An arginine on one of the target's strands stood out at this site, its long, charged side chain lying among small residues and a largely nonpolar helical surface. The target was a Dabb family protein from Microbacteriaceae, possibly one domain of it, and the binder was a nanobody. Every structure and outcome here came from prediction, and no binding was measured.

Target: MLKHIVTWKMNGETAADRAQQAGEVAAALRGMEGKIPQLKHLEVHVNELDGYDNWDVALITEFADADALAEYVVHPAHQEVVSIVKARSAGRAGVDATV

Starting nanobody, numbered sequentially rather than by an antibody scheme: EVQLQASGGGLVQAGGSLRLSCAASGSGVSVMYMAWYRQSPGKERELVAKSLAGKTTYADSVKGRFTISNDAAKNTVDLQMNSLKPEDTAVYYCNALARSGDDWNMDYSQVWGQGTQVTVSS

Computed backbone of the complex, before any changes:
Amino acid sequence: MLKHIVTWKMNGETAADRAQQAGEVAAALRGMEGKIPQLKHLEVHVNELDGYDNWDVALITEFADADALAEYVVHPAHQEVVSIVKARSAGRAGVDATV
Amino acid sequence: EVQLQASGGGLVQAGGSLRLSCAASGSGVSVMYMAWYRQSPGKERELVAKSLAGKTTYADSVKGRFTISNDAAKNTVDLQMNSLKPEDTAVYYCNALARSGDDWNMDYSQVWGQGTQVTVSS
């Protein structure tokens, strides 16, 4: 299985704004559940501990292989989430690893 | 924004060879994969060859005759087409999942190049 792990930093000016954005992004990500056949595992976390340089939202997903990940990337349900994230993101970092 | 530029098509006799080239351009381009598709008259567009994560995949109809190769430093992918047959006549399109460095907070998206005509005469 290929793990696709992504974190985002929200672009809001205040901690309250970033928390609101993180909630919206997390809801959009969770909304992909059941819509994308290649997506074998979906796990979404919002950062809970403040006061140091943690990012705001984490996505942990699993796919059969890199071909399945590519199909997920172009899937309409995922592309809709990309639009929501783009409007709210100040940073993205990703790791892909076989486990 | 990422743009794909395809070249190398033309007219060739059956049994001949052609080399197609596709280049991804844009500021700080990052490419997840690149592929070649083709579309013959009256048919749907079909995958010909794909390069993803060091793995190559070919349509059964072209295995052993076509070779995909990529140069990650140049963000280019080539398709060497040998032993061409009249049924290989089609418009060939390059395709990528790519992102511009100017859109660093976006995910990868699908990009298509302009088609290039390959015509194989008997």
């Amino acid at each position: 299985m290929l793990k696709h792990i992504v974190t985002w930093k929200m672009n809001g000016e205040t901690a309250a704004d970033r928390a609101q954005q993180a909630g919206e992004v997390a809801a959009a990500l969770r909304g992909m559940e059941g819509k994308i056949p290649q997506l074998k595992h979906l796990e979404v976390h919002v950062n809970e501990l403040d006061g140091y340089d943690n990012w705001d939202v984490a996505l942990i997903t699993e796919f059969a292989d890199a071909d399945a990940l590519a199909e997920y990337v172009v899937h309409p349900a995922h592309q809709e989430v990309v639009s929501i994230v783009k409007a709210r993101s100040a940073g993205r970092a990703g790791v892909d690893a076989t486990v | 924004e990422v743009q794909l530029q395809a070249s190398g098509g033309g007219l060739v006799q059956a049994g001949g060879s052609l080399r197609l080239s596709c280049a991804a351009s844009g500021s700080g381009v990052s490419v997840m994969y690149m592929a070649w598709y083709r579309q013959s008259p009256g048919k749907e567009r079909e995958l010909v060859a794909k390069s993803l994560a060091g793995k190559t995949t070919y349509a059964d109809s072209v295995k052993g005759r076509f070779t995909i190769s990529n140069d990650a430093a140049k963000n280019t992918v080539d398709l060497q087409m040998n032993s061409l047959k009249p049924e290989d006549t089609a418009v060939y399109y390059c395709n990528a999942l790519a992102r511009s460095g100017d859109d660093w907070n976006m995910d990868y998206s699908q990009v298509w190049g302009q088609g290039t005509q390959v015509t194989v005469s008997s």

In the starting model, the binder's Met32 and Tyr33 (CDR1), Leu52 (CDR2), and Leu97 and Gln110 (CDR3) covered the target helix from Ala66 to Val74, while its Lys50 paired with target Asp67. The middle of CDR3 reached across to target His78, Lys86 and Arg92. Each variant was compared with the parent, meaning the best design up to that point.

Trp104 to Phe with Ser109 to His, both in CDR3, scored level with the parent, which stayed. The tryptophan had rested on target Ala90 and Gly91, whereas the phenylalanine made a backbone-to-backbone hydrogen bond with target Arg92. Neither residue at 109 held a steady contact.

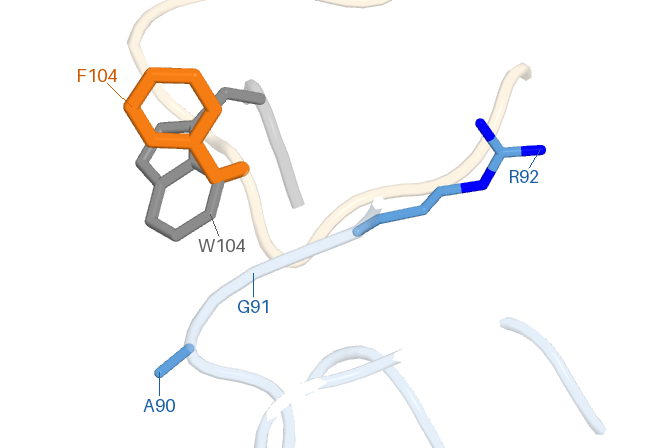
Trp104 to Phe near target Ala90, Gly91 and Arg92, with the old side chain gray, the new one orange and target residues blue. Only one of the repeated predictions is pictured each time, with dashes for its possible hydrogen bonds; the text counts only contacts that most of the models share.

Met106 to Gly in CDR3, paired with Ser109 to His, also scored about even and was not kept. The methionine had lain against target Lys86. The variant could not be placed reliably, so what replaced that contact was unknown.

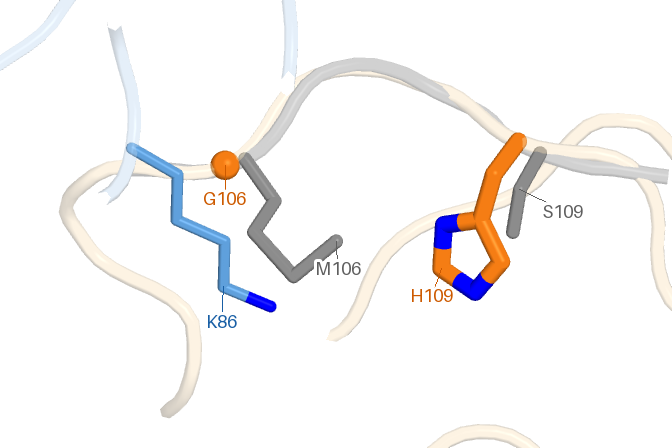
Met106 to Gly and Ser109 to His, with target Lys86.

Combining Met32 to Phe, Trp104 to Phe and Ser109 to His left the score much the same and the parent in place. Met32 had covered target Leu69 and Ala70, a greasy patch that could plausibly take a ring, but the binding geometry was too uncertain to tell.

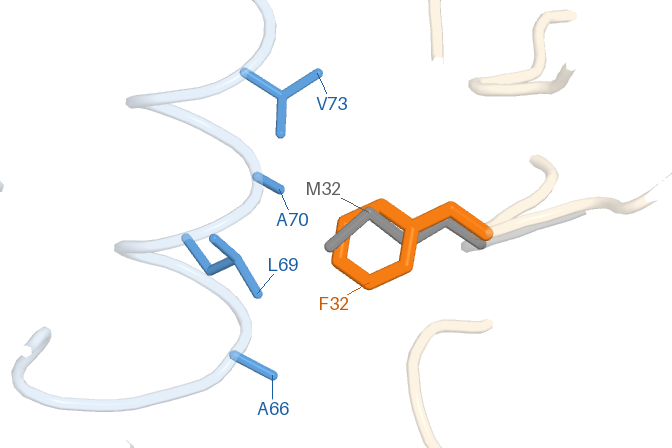
Met32 to Phe beside target Ala66, Leu69, Ala70 and Val73.

Asp107 to Ser with Tyr108 to Glu, in CDR3, scored below the parent. The aspartate had hydrogen-bonded to target His78, packed against Val82 and formed a salt bridge with Arg92, while the tyrosine only grazed target Val73 and Gln79. Serine is shorter and uncharged, so losing that network was a likely cost, though the edits came together and gave no dependable pose.

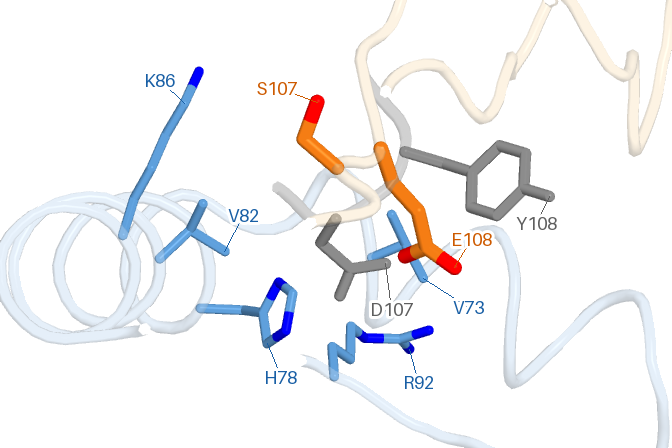
Asp107 to Ser and Tyr108 to Glu, with target Val73, His78, Val82, Lys86 and Arg92.

Three CDR3 edits, Arg99 to Tyr, Asn105 to Asp and Met106 to Gly, together scored far above the parent and were carried forward. Arg99 had held a positive charge near target Arg92, and the tyrosine packed against that arginine instead. Asn105 had hydrogen-bonded to the backbone of target Ser89, whereas the aspartate formed a salt bridge with Lys86. Gly106 gave up the methionine's packing on Lys86 and made a backbone hydrogen bond to target Trp8. Elsewhere, binder Tyr108 settled onto Arg92 and Met32 lost touch with Ala70.

Relieved repulsion, a new charge pair and a closer backbone approach could all have helped, and no single edit could claim the gain.

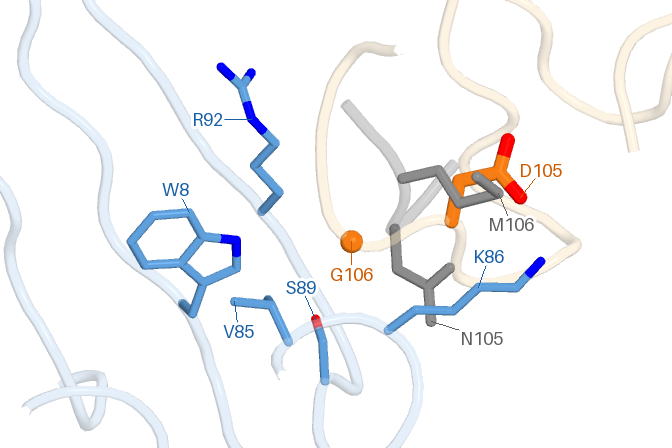
Met106 to Gly and Asn105 to Asp, with target Trp8, Val85, Lys86, Ser89 and Arg92.

Trp104 to Phe, on its own this time, scored above the new parent and replaced it. Both rings packed on target Ala90, so the contacts did not explain the improvement. The smaller ring may have fitted the remodelled loop more comfortably, since the same edit had brought no gain in its earlier combinations.

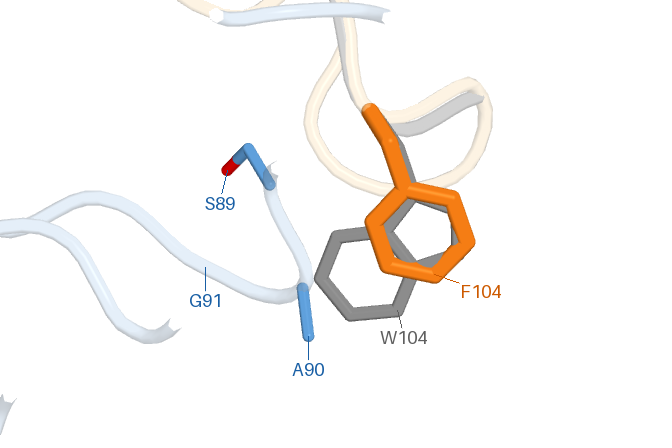
Trp104 to Phe beside target Ser89, Ala90 and Gly91.

Phe104 to Ile with Ser109 to Glu scored far below the parent, and no reliable pose emerged. A branched side chain replaced the flat ring on target Ala90, and a charge replaced a serine that had brushed target Val73 and Gln79. Either could have been responsible.

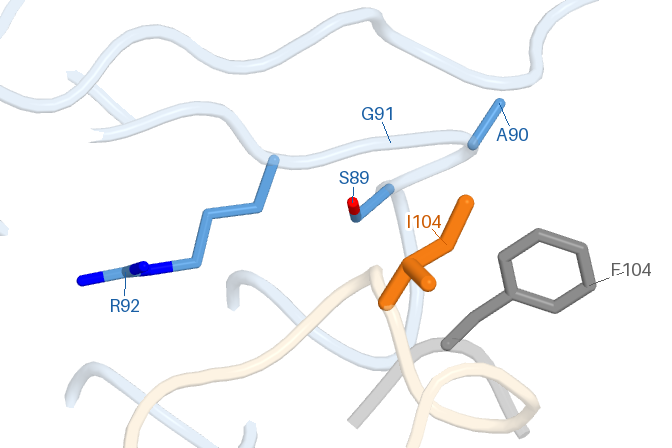
Phe104 to Ile, laid onto the earlier design's pose, with target Ser89, Ala90, Gly91 and Arg92.

The pair Asp105 to Leu and Gly106 to Phe fell far below the parent. Leucine could not keep the salt bridge with target Lys86, and phenylalanine added bulk where the binder's backbone had met target Trp8. With the complex poorly defined, crowding remained an inference.

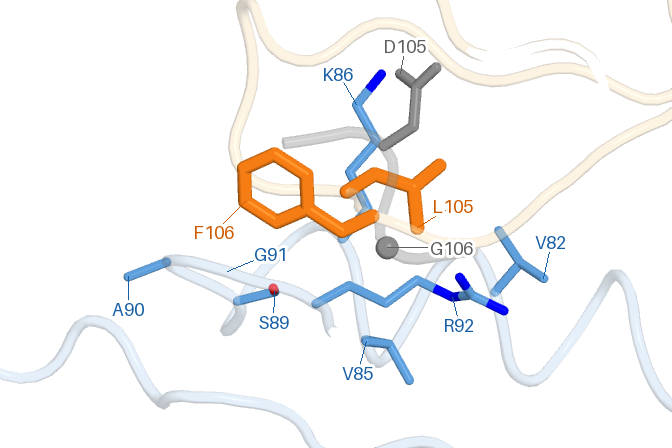
Gly106 to Phe and Asp105 to Leu, laid onto the earlier design's pose, with target Val82, Val85, Lys86 and Arg92 among the residues drawn.

Gly106 to Ser alone scored far below the parent. The serine kept the backbone hydrogen bond to target Trp8 and even added packing on Lys86. However, binder Asp105 lost its salt bridge with that lysine and made a backbone hydrogen bond to target Ser89 instead. Methionine had occupied 106 in the starting loop, so a side chain could fit there, but in this version of CDR3 even a small one seemed to disturb the neighbouring charge pair.

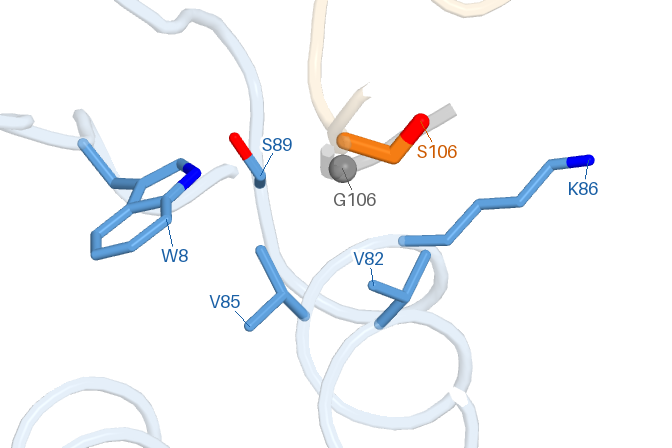
Gly106 to Ser, with target Trp8, Val82, Val85, Lys86 and Ser89.

Asp105 to Leu by itself scored below the parent. The salt bridge with target Lys86 gave way to a glancing contact, and binder Phe104 came off target Ala90. This suggested that the aspartate both matched the lysine's charge and helped hold the adjacent ring in place.

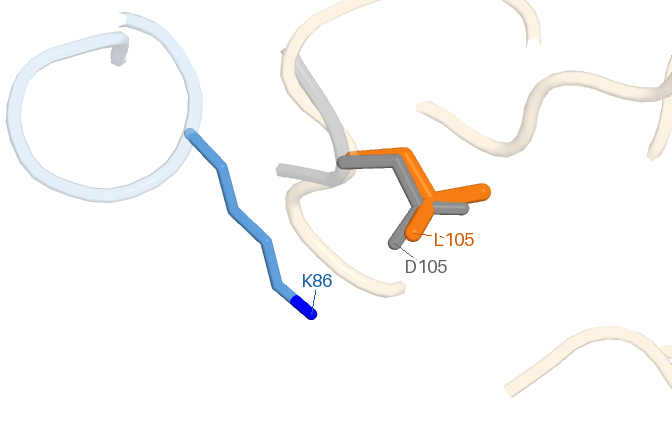
Asp105 to Leu beside target Lys86.

With Tyr99 to Phe the score was essentially unchanged, and the tyrosine stayed. Both rings packed on target Arg92. Aromatic faces commonly lie against arginine side chains, and here the ring appeared to matter more than the hydroxyl.

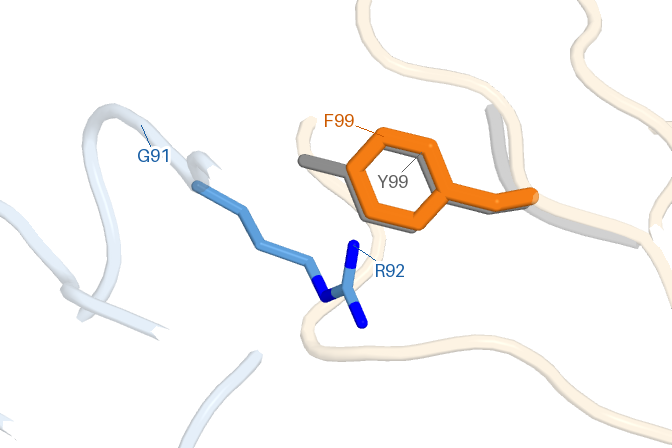
Tyr99 to Phe, with target Gly91 and Arg92.

Tyr33 to Arg in CDR1, together with Ser109 to His, scored far above the parent and became the new one. Tyr33 no longer had a steady target contact by this stage, and the arginine made none either. Ser109 had skimmed target Val73 and Gln79, and the histidine skimmed Val73 and Val82. Such faint contacts did not account for the gain. An effect on the binder's own loop shape was possible, but neither edit was tested alone.

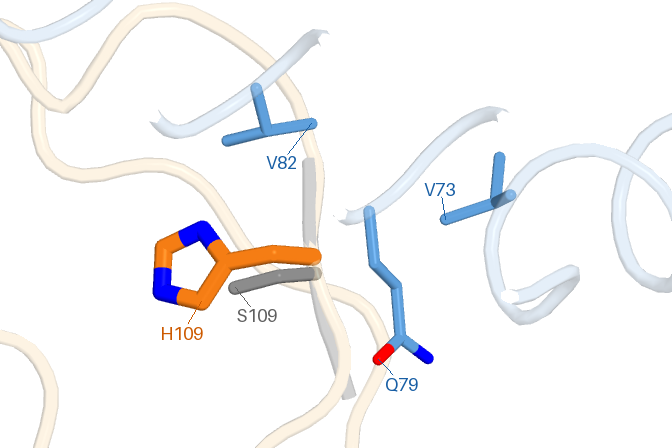
Ser109 to His near target Val73, Gln79 and Val82.

A variant carrying Met32 to Leu, Lys50 to Arg and Gly106 to Ala scored far below the parent and lacked a trustworthy pose. In the parent, these positions had supplied packing on target Leu69 and Val73, the salt bridge to Asp67 and the backbone bond to Trp8, respectively. The first two edits preserved the general chemistry, so the serine result made alanine the natural suspect, without clearing the others.

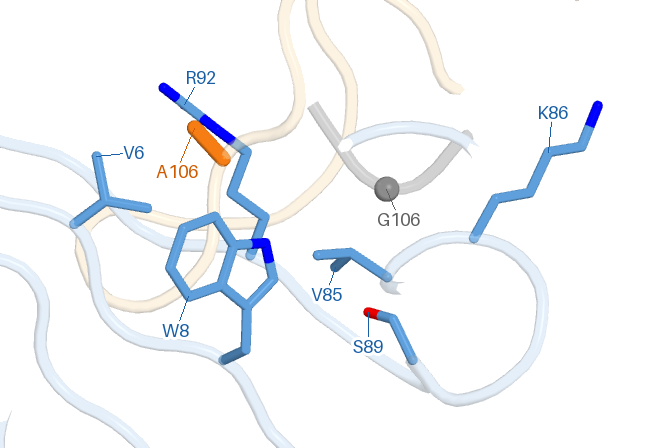
Gly106 to Ala, laid onto the earlier design's pose, with target Val6, Trp8, Val85, Lys86, Ser89 and Arg92.

Met32 to Phe alone scored on a par with the parent and was not adopted. The methionine had touched target Leu69 and Val73, and the ring touched Leu69 and Ala70. This stretch of helix seemed content with either hydrophobic side chain.

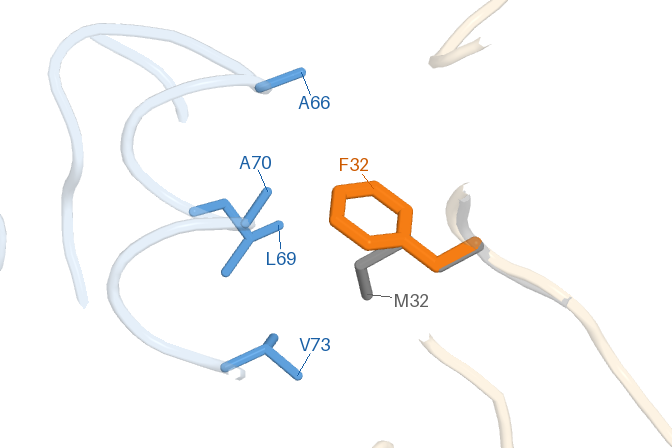
Met32 to Phe against target Ala66, Leu69, Ala70 and Val73.

Asp105 to Gly with Gly106 to Lys came in far below the parent. The edits removed the acidic partner of target Lys86 and put a long, positive side chain into a region flanked by that lysine and Arg92. Repulsion and crowding were both plausible, although no firm pose was available to check them.

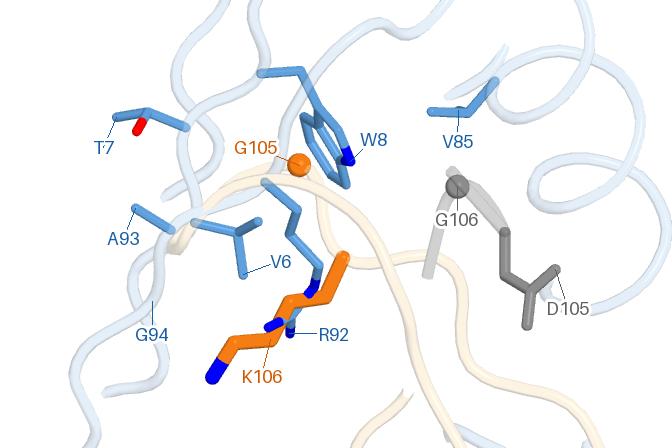
Gly106 to Lys and Asp105 to Gly, laid onto the earlier design's pose, with target Trp8, Val85 and Arg92 among the residues drawn.

Val31 to Ile in CDR1, Phe104 to Trp and Gly106 to Met scored far below the parent, leaving the binder's placement uncertain. Val31 had made no steady contact. The other two edits restored starting residues at the positions touching target Ala90 and Trp8, which suggested that bulk tolerated in the original loop suited the revised one poorly.

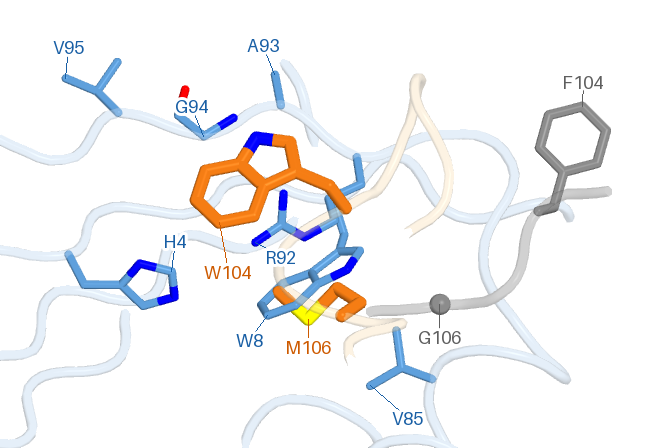
Phe104 to Trp and Gly106 to Met, laid onto the earlier design's pose, with target Trp8, Val85 and Arg92 among the residues drawn.

Gly106 to Leu with Asp107 to Glu scored far below the parent. Gly106 had bonded to target Trp8, and Asp107 had nestled against Trp8, His78 and Val82 while keeping its hydrogen bond to His78 and salt bridge with Arg92. Glutamate retained the charge but might have overreached. No convincing pose emerged, and losing the glycine could have explained the drop by itself.

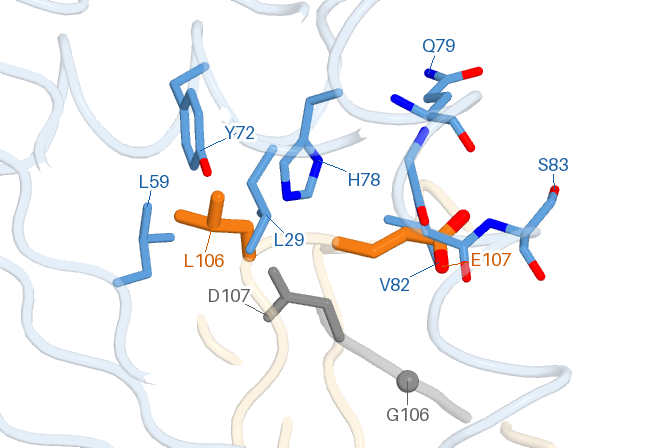
Gly106 to Leu and Asp107 to Glu, laid onto the earlier design's pose, with target Tyr72, His78, Gln79 and Val82 among the residues drawn.

The best design overall carried Tyr33 to Arg, Arg99 to Tyr, Trp104 to Phe, Asn105 to Asp, Met106 to Gly and Ser109 to His. It scored far above the start, with a confidently predicted interface in which the binder's framework Glu1 also formed a salt bridge with target Lys86.

Final nanobody: EVQLQASGGGLVQAGGSLRLSCAASGSGVSVMRMAWYRQSPGKERELVAKSLAGKTTYADSVKGRFTISNDAAKNTVDLQMNSLKPEDTAVYYCNALAYSGDDFDGDYHQVWGQGTQVTVSS

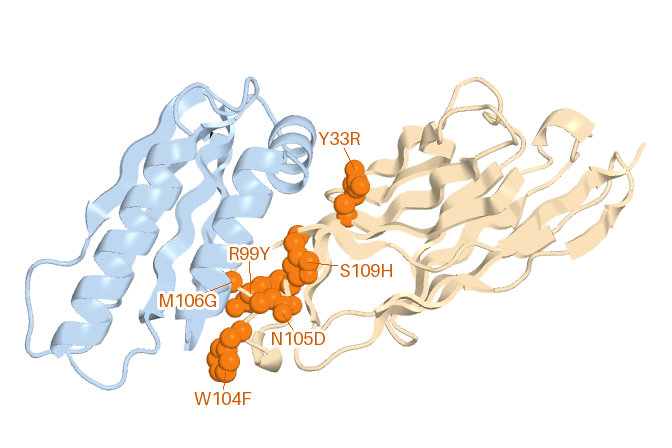
The final complex, with the target pale blue, the binder pale orange and side chains that differ from the start as orange spheres.

For this target, the predictions favored a CDR3 that complemented the two basic residues. That meant aspartate at binder position 105 for target Lys86, aspartate at 107 for His78 and Arg92, and aromatic rings at 99 and 108 against Arg92. Between the aspartates they favored glycine at 106, its backbone bonded to target Trp8, and they preferred phenylalanine at 104 over Ala90. The target helix was covered by hydrophobic residues at binder positions 32, 52 and 97, with Gln110 on Val74 and Lys50 paired with Asp67, though only 32 was varied alone. Arg33 and His109 were favored as a pair, for reasons the contacts left open.

The predictions argued against losing either aspartate and, more tentatively, against a positive charge beside target Arg92. Most consistently, once this loop arrangement was in place, they disfavored every side chain tried at binder position 106.